# Mutating a minibinder against an Immunity protein 40 domain-containing protein

The target is an Immunity protein 40 domain-containing protein from Bacteroidaceae.

Target sequence, possibly a single domain: MDSVFNLNGLGINNVAYSKCEALRMIGCFEEQGIPVLGGDVFLLKDNIPSLTYDNWYCDKNPQESDQEYVIRSCKKAYEYVSTYNSADSNKVLFSLVH

Starting minibinder: MSFLLEDDEIDELIEEVLEEIKKNPGKSDLLKKLDDKELERLKGIIRNAIRRAQSAALQGGEGDVKKAVKEQKENIIVMIADLIERLVERKQ

The predicted pose of the binder on its target:
Amino acid sequence: MDSVFNLNGLGINNVAYSKCEALRMIGCFEEQGIPVLGGDVFLLKDNIPSLTYDNWYCDKNPQESDQEYVIRSCKKAYEYVSTYNSADSNKVLFSLVH
Amino acid sequence: MSFLLEDDEIDELIEEVLEEIKKNPGKSDLLKKLDDKELERLKGIIRNAIRRAQSAALQGGEGDVKKAVKEQKENIIVMIADLIERLVERKQ
């Protein structure tokens, strides 16, 4: 399975990543000081991404510093992606909102 | 960041999307088939779409980010209406 898929066929100007690539990207965002605001889960059907109901988001708390938000949001994203359970695990993709 | 949508503004926009979908009787009937957990997940998808539109507006150097995001409401409505139809069909 490819590691990155475009979502243009769904009208979404973003890409979706395989699990391994999503985890790598979250790590890169954290190192760069970029928070992950949320993400959506897709399934490949005939090599075409299809949006599911599954998603997560992480809003900044009022008293949280920017750096604290980066750490917490990337940790939540990493935990969500790493523990995501699906019968078709090799067909699961994740988009990241950053 | 006061020039970005606040959480209550995002919540309001989410409800506006759902209210527009409800104006179509066929789509309104599909929404009623969702349980509370599914509805909350659907709202999460709308929230992420709004946040994605906001990020794109910022990257594009938009002078009025909130306005640019609100202009994407119709695209979000179309996407969500299509998603509801597919996911309700999966329940058969």
């Amino acid at each position: 399975m490819d590691s990155v898929f475009n979502l243009n066929g769904l009208g979404i100007n973003n890409v979706a990543y395989s699990k391994c690539e999503a985890l790598r990207m979250i790590g890169c965002f954290e190192e760069q000081g970029i928070p992950v605001l949320g993400g959506d889960v897709f399934l490949l059907k005939d090599n075409i991404p299809s949006l599911t109901y599954d998603n997560w988001y992480c809003d900044k708390n009022p008293q949280e510093s920017d750096q604290e938000y980066v750490i917490r949001s990337c940790k939540k994203a990493y935990e969500y992606v790493s523990t995501y359970n699906s019968a078709d695990s090799n067909k699961v993709l994740f988009s990241l909102v950053h | 960041m006061s020039f970005l949508l606040e959480d209550d503004e995002i919540d309001e926009l989410i409800e506006e999307v759902l209210e527009e979908i409800k104006k179509n009787p066929g789509k309104s009937d599909l929404l009623k088939k969702l349980d509370d957990k599914e509805l909350e997940r659907l709202k999460g998808i709308i929230r992420n779409a709004i946040r994605r539109a906001q990020s794109a507006a910022l990257q594009g150097g938009e002078g009025d980010v909130k306005k640019a995001v609100k202009e994407q409401k119709e695209n979000i409505i179309v996407m969500i209406a299509d998603l509801i139809e597919r996911l309700v069909e999966r329940k058969q």

All structures here are computer models, and every effect on binding is predicted from them rather than measured.

## E38I and L83H

The first variant combines E38I, in the binder's third helix, with L83H in its fourth. Glu38 rests against target Tyr53, and Leu83 against target Leu51.

Predicted affinity falls, so the starting design remains the template, the design on which new mutations are made. His83 keeps the Leu51 contact and hydrogen-bonds to the backbone of target Leu10, but Ile38 leaves Tyr53. Packing against target Ile12, Asn14 and Gly38 also disappears, and these losses may outweigh the new bond.

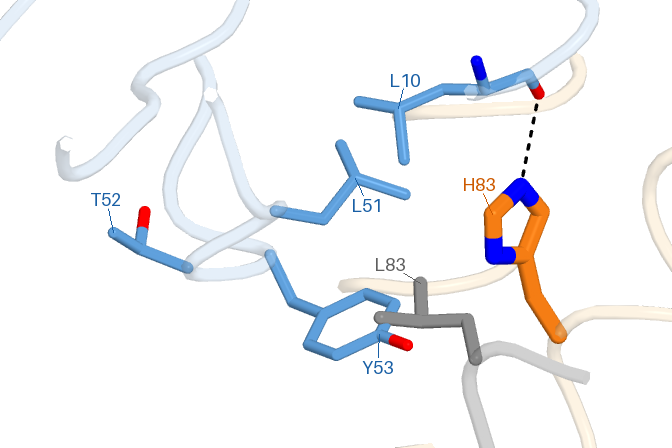
L83H beside target Leu10, Leu51 and Tyr53, with the old side chain gray, the new one orange and target residues blue. Here and below, any dashes link polar atoms that lie close in one sampled model; the description keeps to bonds found in a majority of the models.

## N48F, L83Y, L87I and R90W

N48F replaces an asparagine that hydrogen-bonds to target Asp40 and the backbones of Gly39 and Trp56. L83Y and L87I change leucines touching target Leu51 and Tyr53, respectively, while R90W removes a positive charge near target Lys45.

The set is predicted to impair binding. The binder shifts, Ile87 loses contact, and binder Arg41 gives up its salt bridge to target Asp54. Phe48 packs against the target but cannot reproduce the amide's hydrogen bonds, a likely part of the cost.

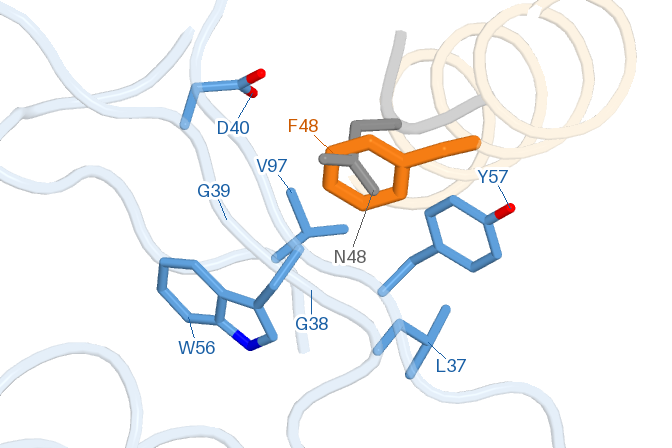
N48F among target Gly39, Asp40, Trp56 and Val97.

## L34Y, S55A, L83I and I84L

L34Y and I84L alter residues with no stable target contact. S55A removes a hydroxyl bonded to the backbone of target His98, and L83I reshapes the side chain on target Leu51.

This variant is inferior by the score. Tyr34 gains a hydrogen bond to target Tyr53 and Ile83 still meets Leu51, but Ala55 and Leu84 only graze the target. Losing the serine's bond is one plausible cause.

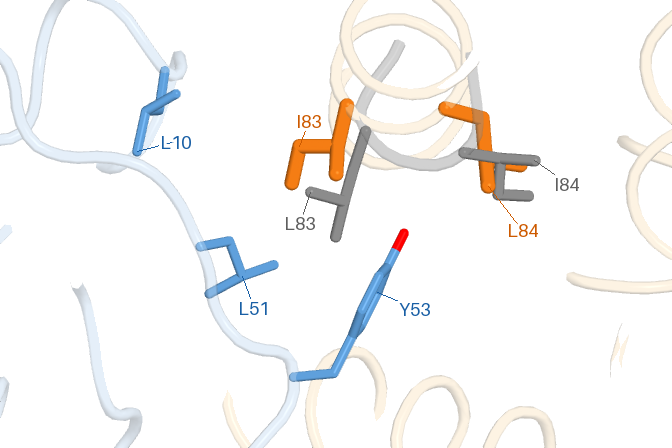
L83I and I84L near target Leu10, Leu51 and Tyr53, with the old binder overlaid on the new pose.

## R41K and Q59R

R41K changes an arginine that lies against target Tyr53, pairs with Asp54 and makes a backbone hydrogen bond to Asn55. Q59R replaces a glutamine with no lasting target partner.

Predicted affinity rises, and both mutations enter the template. Lys41 preserves the arginine's interactions, while Arg59 reaches target His98, packing against it and bonding to its side chain and backbone. This added hold on the end of the target chain seems the likelier source of the gain, though neither mutation is tested alone.

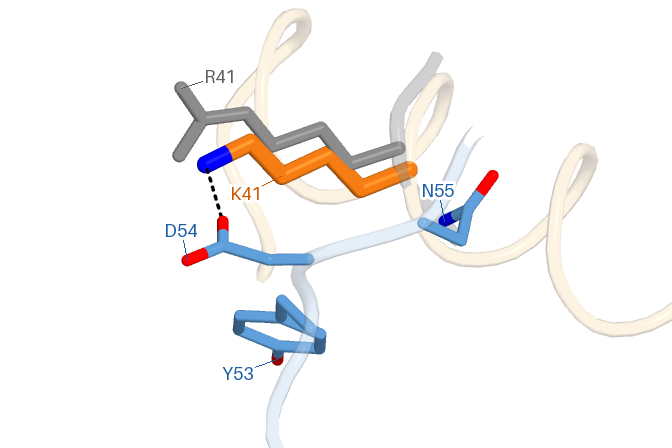
R41K next to target Tyr53, Asp54 and Asn55.

## M79L and R90D

M79L swaps a methionine that only brushes target Leu10 and Ile12. R90D reverses the charge of an arginine that hydrogen-bonds to target Ser50 and the Leu51 backbone but sits near the positive Lys45.

The predicted effect is positive, and the pair is carried forward. Leu79 settles against target Ile12, and Asp90 forms a salt bridge with Lys45. Closer hydrophobic packing and the switch from repulsion to attraction could both contribute.

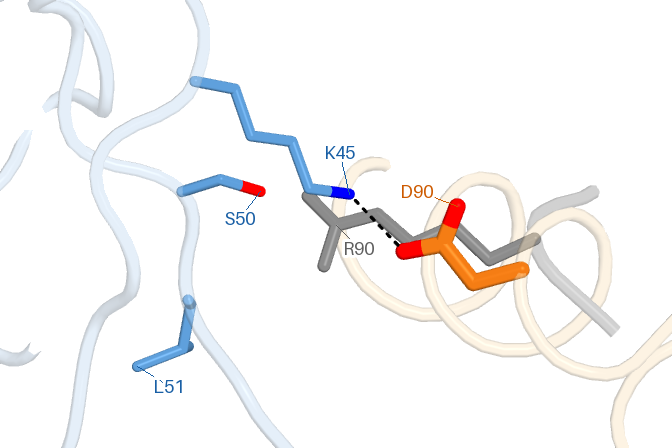
R90D with target Lys45, Ser50 and Leu51.

## M1S and D36K

M1S changes the binder's first residue, and D36K reverses a charge in the third helix. Neither original residue consistently touches the target.

Together they are predicted to improve binding, so both are kept. Ser1 and Lys36 make no stable target contact in this model either, which leaves the gain unexplained.

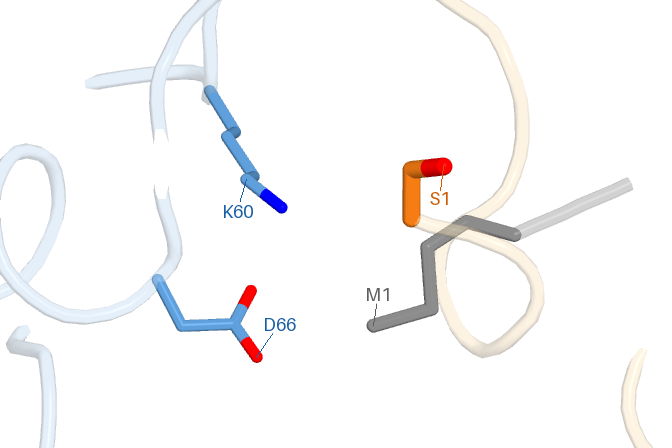
M1S shown with target Lys60 and Asp66.

## R59N and L79I

R59N shortens the arginine holding target His98. L79I moves the branch point of the leucine lying on target Gly11 and Ile12.

The combination is predicted to be deleterious. Asn59 loses hold of His98, Ile79 only skims its patch, and binder Leu34 loses a contact with target Tyr53. Both replacements appear to lack the reach of the residues they displace.

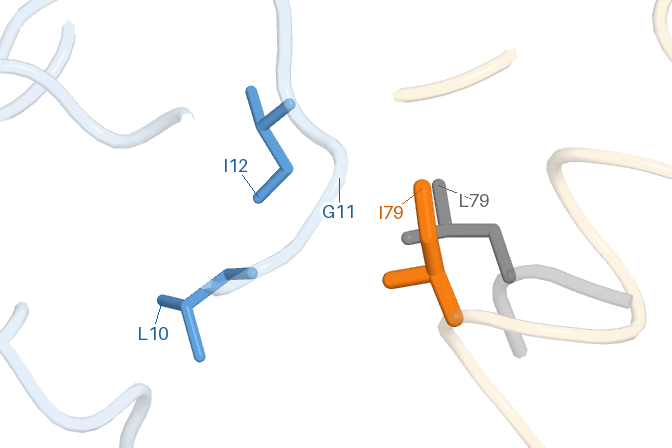
L79I beside target Leu10, Gly11 and Ile12.

## I45R and L83W

I45R puts a charge in place of an isoleucine touching target Leu51 and Tyr53. L83W enlarges another residue on Leu51.

The predicted effect is negative, despite several new contacts. Arg45 forms a salt bridge with target Asp40 and bonds to the backbones of Val41 and Thr52, while Trp83 spans target Ile12 and Leu51. The contacts give no clear explanation, although stripping water from a charged group can cost more than its new bonds repay.

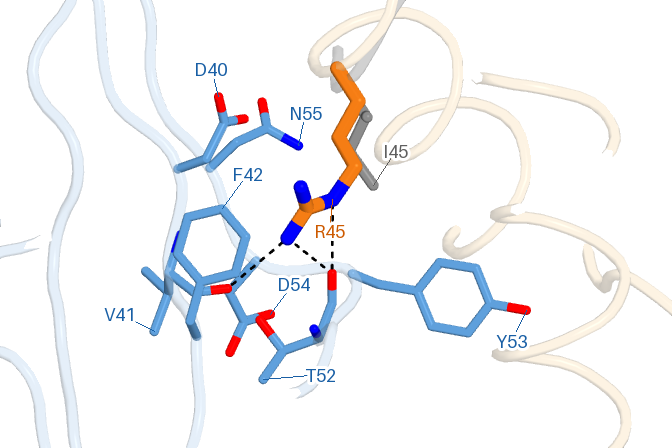
I45R among target Asp40, Val41, Thr52 and Tyr53.

## E38D, I45V, R52K and Q54R

E38D and I45V shorten two residues on target Tyr53. R52K replaces an arginine that touches target Ile12 and Asn14 and pairs with Asp40, and Q54R changes a position with no regular partner.

Predicted affinity falls sharply. Asp38 loses Tyr53 and Lys52 retains only Asn14, while Val45 keeps its partners and Arg54 finds none. Several small losses of reach may add up, but no single mutation can be blamed.

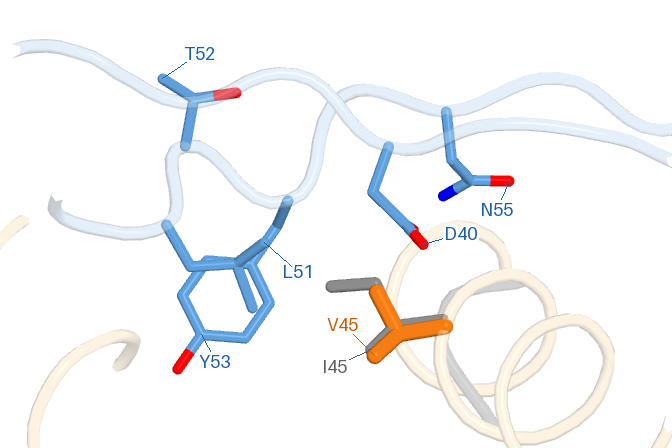
I45V near target Leu51, Tyr53 and Asn55.

## D7R and G44S

D7R reverses a negative charge close to target Asp59. G44S adds a side chain where glycine lightly touches target Asn55 and Tyr57.

This variant is far inferior by the score. Arg7 makes a salt bridge with Asp59 and Ser44 still touches only lightly, but binder Asn48 and Arg52 lose packing on target Gly38 and Asn14, respectively. Perhaps a side chain at position 44 hinders the helix's close approach, though the contacts hardly explain so large a drop.

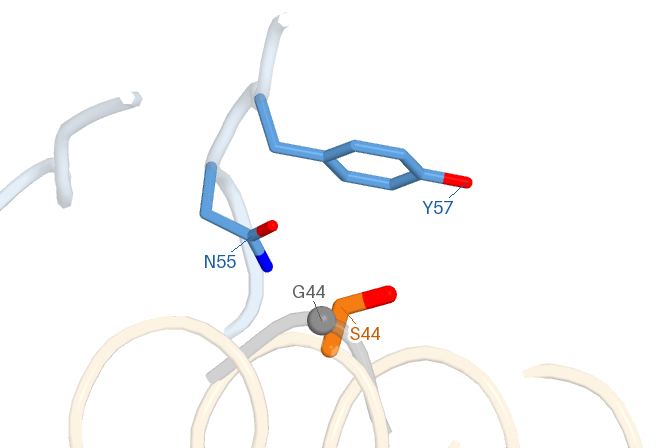
G44S facing target Asn55 and Tyr57.

## L4M, R52Q, A56E and R86K

R52Q replaces the arginine paired with target Asp40, and R86K changes one that bonds to the target's Gly9 backbone and touches Leu10. L4M and A56E alter residues without stable target contacts.

The set is predicted to be beneficial, and all four join the template. Gln52 hydrogen-bonds to the backbone of target Asn13 and Glu56 to its side chain, while Lys86 makes only faint contact and Met4 none. The bonds to Asn13 may compensate for the lost salt bridge, which appears dispensable here.

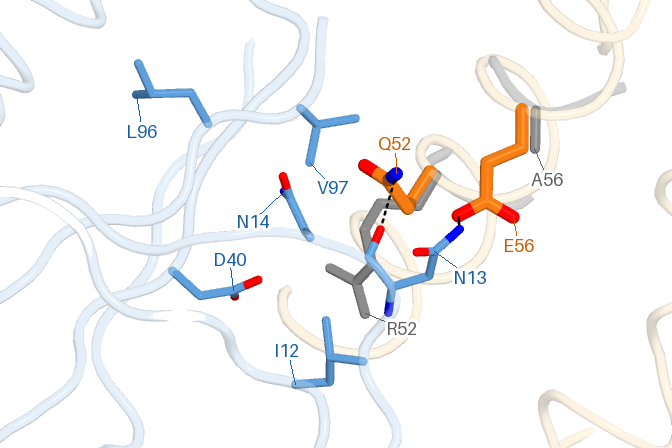
R52Q and A56E with target Asn13, Asn14 and Asp40.

## L34Y and K41H

L34Y changes a loop leucine now resting on target Tyr53. K41H replaces the lysine that touches the same ring and pairs with target Asp54.

The pair is predicted to impair binding severely. Both new residues pack against Tyr53 and hydrogen-bond to it, but the salt bridge is gone. Histidine is shorter than lysine or arginine and mostly uncharged, suggesting that position 41 needs a long, positive side chain.

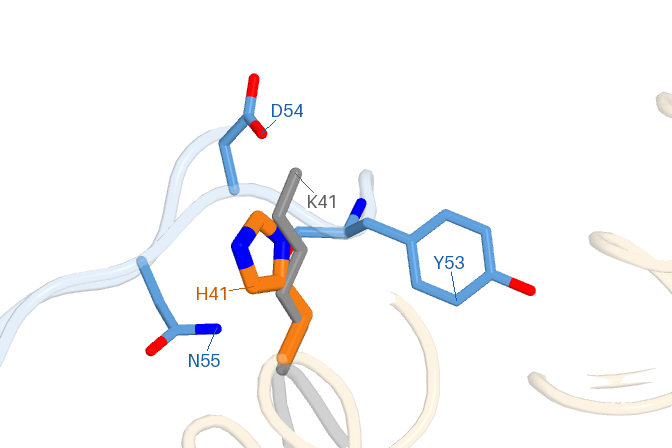
K41H beside target Tyr53, Asp54 and Asn55.

## Q52F and L79E

Q52F exchanges the glutamine bonded to target Asn13 for an aromatic residue. L79E puts an acid where leucine covers target Gly11 and Ile12.

Predicted affinity falls. Phe52 lies against target Asn13, Asn14 and Val97 without the hydrogen bond, and Glu79 retains only Ile12. Each may be a chemical mismatch, with a greasy ring at a largely polar site and a charge at a nonpolar one.

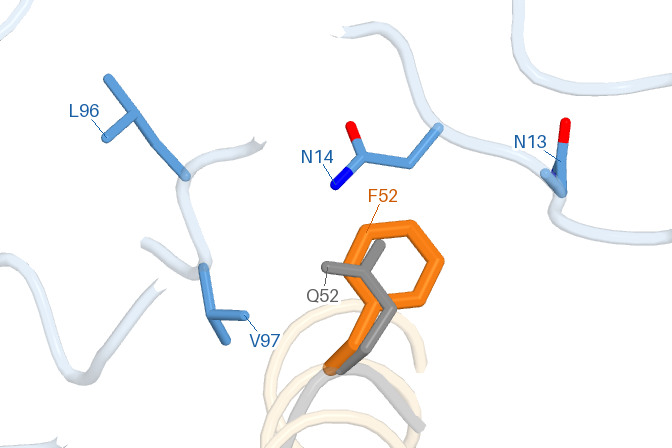
Q52F among target Asn13, Asn14 and Val97.

## N48D and Q52A

N48D turns the amide bonded to target Gly39, Asp40 and Trp56 into a carboxylate. Q52A trims away the group bonded to target Asn13.

The predicted effect is strongly negative, and the binder can no longer be placed reliably on the target. With no contacts to inspect, chemistry offers a guess: Asp48 cannot donate the amide's hydrogen bonds and would bring a negative charge up to target Asp40. Losing Gln52 may add to the damage.

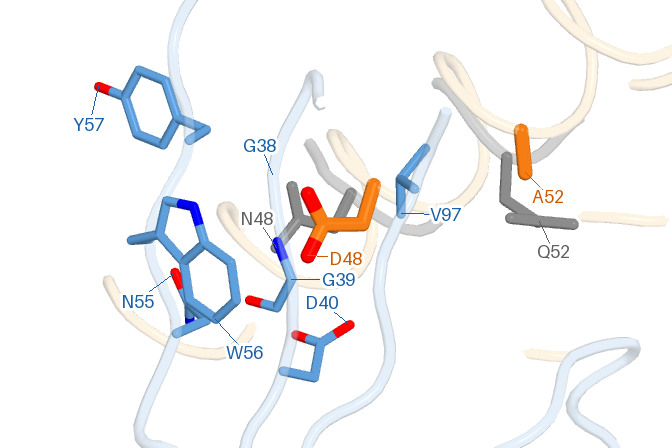
N48D and Q52A with target Gly39, Asp40 and Trp56.

## E38P and L79F

E38P introduces proline where glutamate meets target Tyr53. L79F enlarges the leucine on target Gly11 and Ile12.

By the score, this variant is inferior to the template. Pro38 loses Tyr53, as isoleucine and aspartate do at this position, while Phe79 keeps Ile12 but not Gly11. Leucine's shape may suit that patch better than extra bulk does.

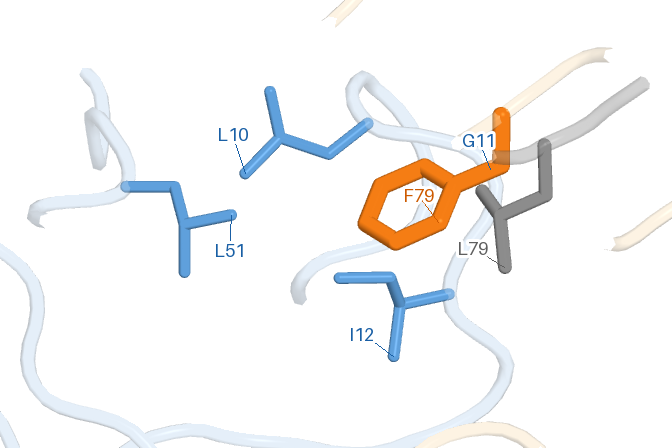
L79F near target Leu10, Gly11 and Ile12.

## D7R, G44F, Q52L and S55T

D7R again changes the aspartate beside target Asp59, and G44F replaces the glycine facing target Asn55 and Tyr57. Q52L and S55T alter residues bonded to the backbones of target Asn13 and His98, respectively.

These mutations are predicted to be highly deleterious, and no trustworthy arrangement of the complex emerges. Crowding by Phe44 is plausible, but both variants that replace Gly44 also carry D7R, so their effects cannot be separated.

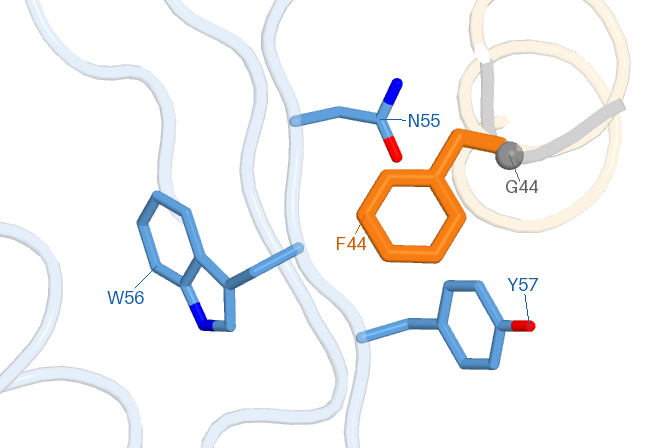
G44F with target Asn55, Trp56 and Tyr57, the variant overlaid on the earlier design's pose.

## D7A and L87M

D7A removes the negative charge next to target Asp59. L87M replaces a leucine touching target Leu51, Thr52 and Tyr53.

Predicted affinity rises, making this the new template. Ala7 rests against Asp59 without a like charge, and Met87 keeps only Tyr53. Binder Leu83 and Asp90 also engage that tyrosine, with Asp90 giving up its salt bridge to target Lys45. Reduced repulsion and fuller coverage of the ring may both help.

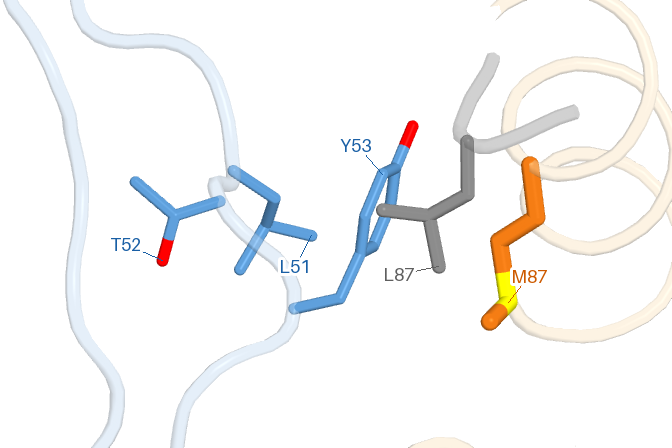
L87M beside target Leu51, Thr52 and Tyr53.

## S28K and I45M

S28K changes a second-helix serine with no stable target contact. I45M substitutes a flexible side chain for the isoleucine on target Tyr53.

The pair is predicted to be neutral and is not kept. Lys28 finds no partner, and Met45 still meets Tyr53. That tyrosine gains a backbone hydrogen bond with binder Lys86 but loses binder Leu83, apparently an even trade.

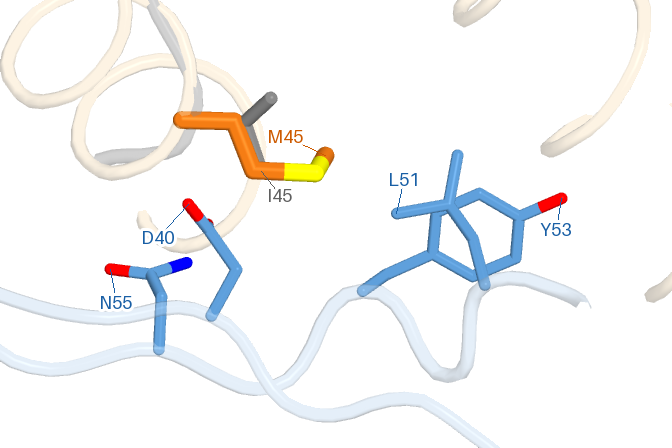
I45M among target Asp40, Leu51, Tyr53 and Asn55.

## The resulting design and what the target wants

The best design carries M1S, L4M, D7A, D36K, R41K, R52Q, A56E, Q59R, M79L, R86K, L87M and R90D. Its predicted binding is far better than the starting design's, and its interface is modelled with confidence.

Final sequence: SSFMLEADEIDELIEEVLEEIKKNPGKSDLLKKLDKKELEKLKGIIRNAIRQAQSEALRGGEGDVKKAVKEQKENIIVLIADLIEKMVEDKQ

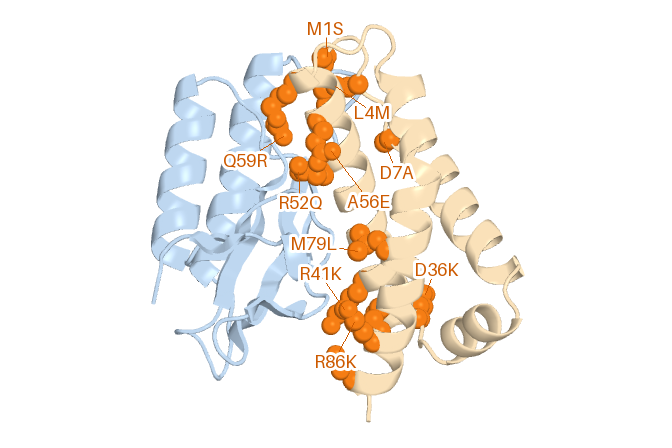
The final complex, with the target pale blue, the binder pale orange and side chains that differ from the start as orange spheres.

The predictions favor an interface carried by the binder's third helix. At its center is the neutral amide of Asn48, bonded to the backbones of target Gly39 and Trp56. Long, positive side chains meet the target's acids: Lys41 pairs with Asp54, and the unmutated Arg47 and Arg51 with Asp59. Farther along, polar Gln52 and Glu56 engage the target's Asn13 loop, while Ser55 and Arg59 hold target His98.

Around target Leu51 and Tyr53, the models favor medium-sized hydrophobic residues at binder positions 45, 83 and 87, supported by Asp90. They also prefer leucine at binder position 79 and a small, uncharged residue at position 7.

Because mutations always come in groups, the cautions are tentative. The predictions argue against replacing binder Asn48, Gly44 or Glu38, removing the charge at 41, shortening Arg59, adding charge at 45 or 79, or placing aromatic rings at 79 or 83. Extra hydrogen bonds and salt bridges alone do not ensure better predicted binding, especially when existing contacts are lost along the way.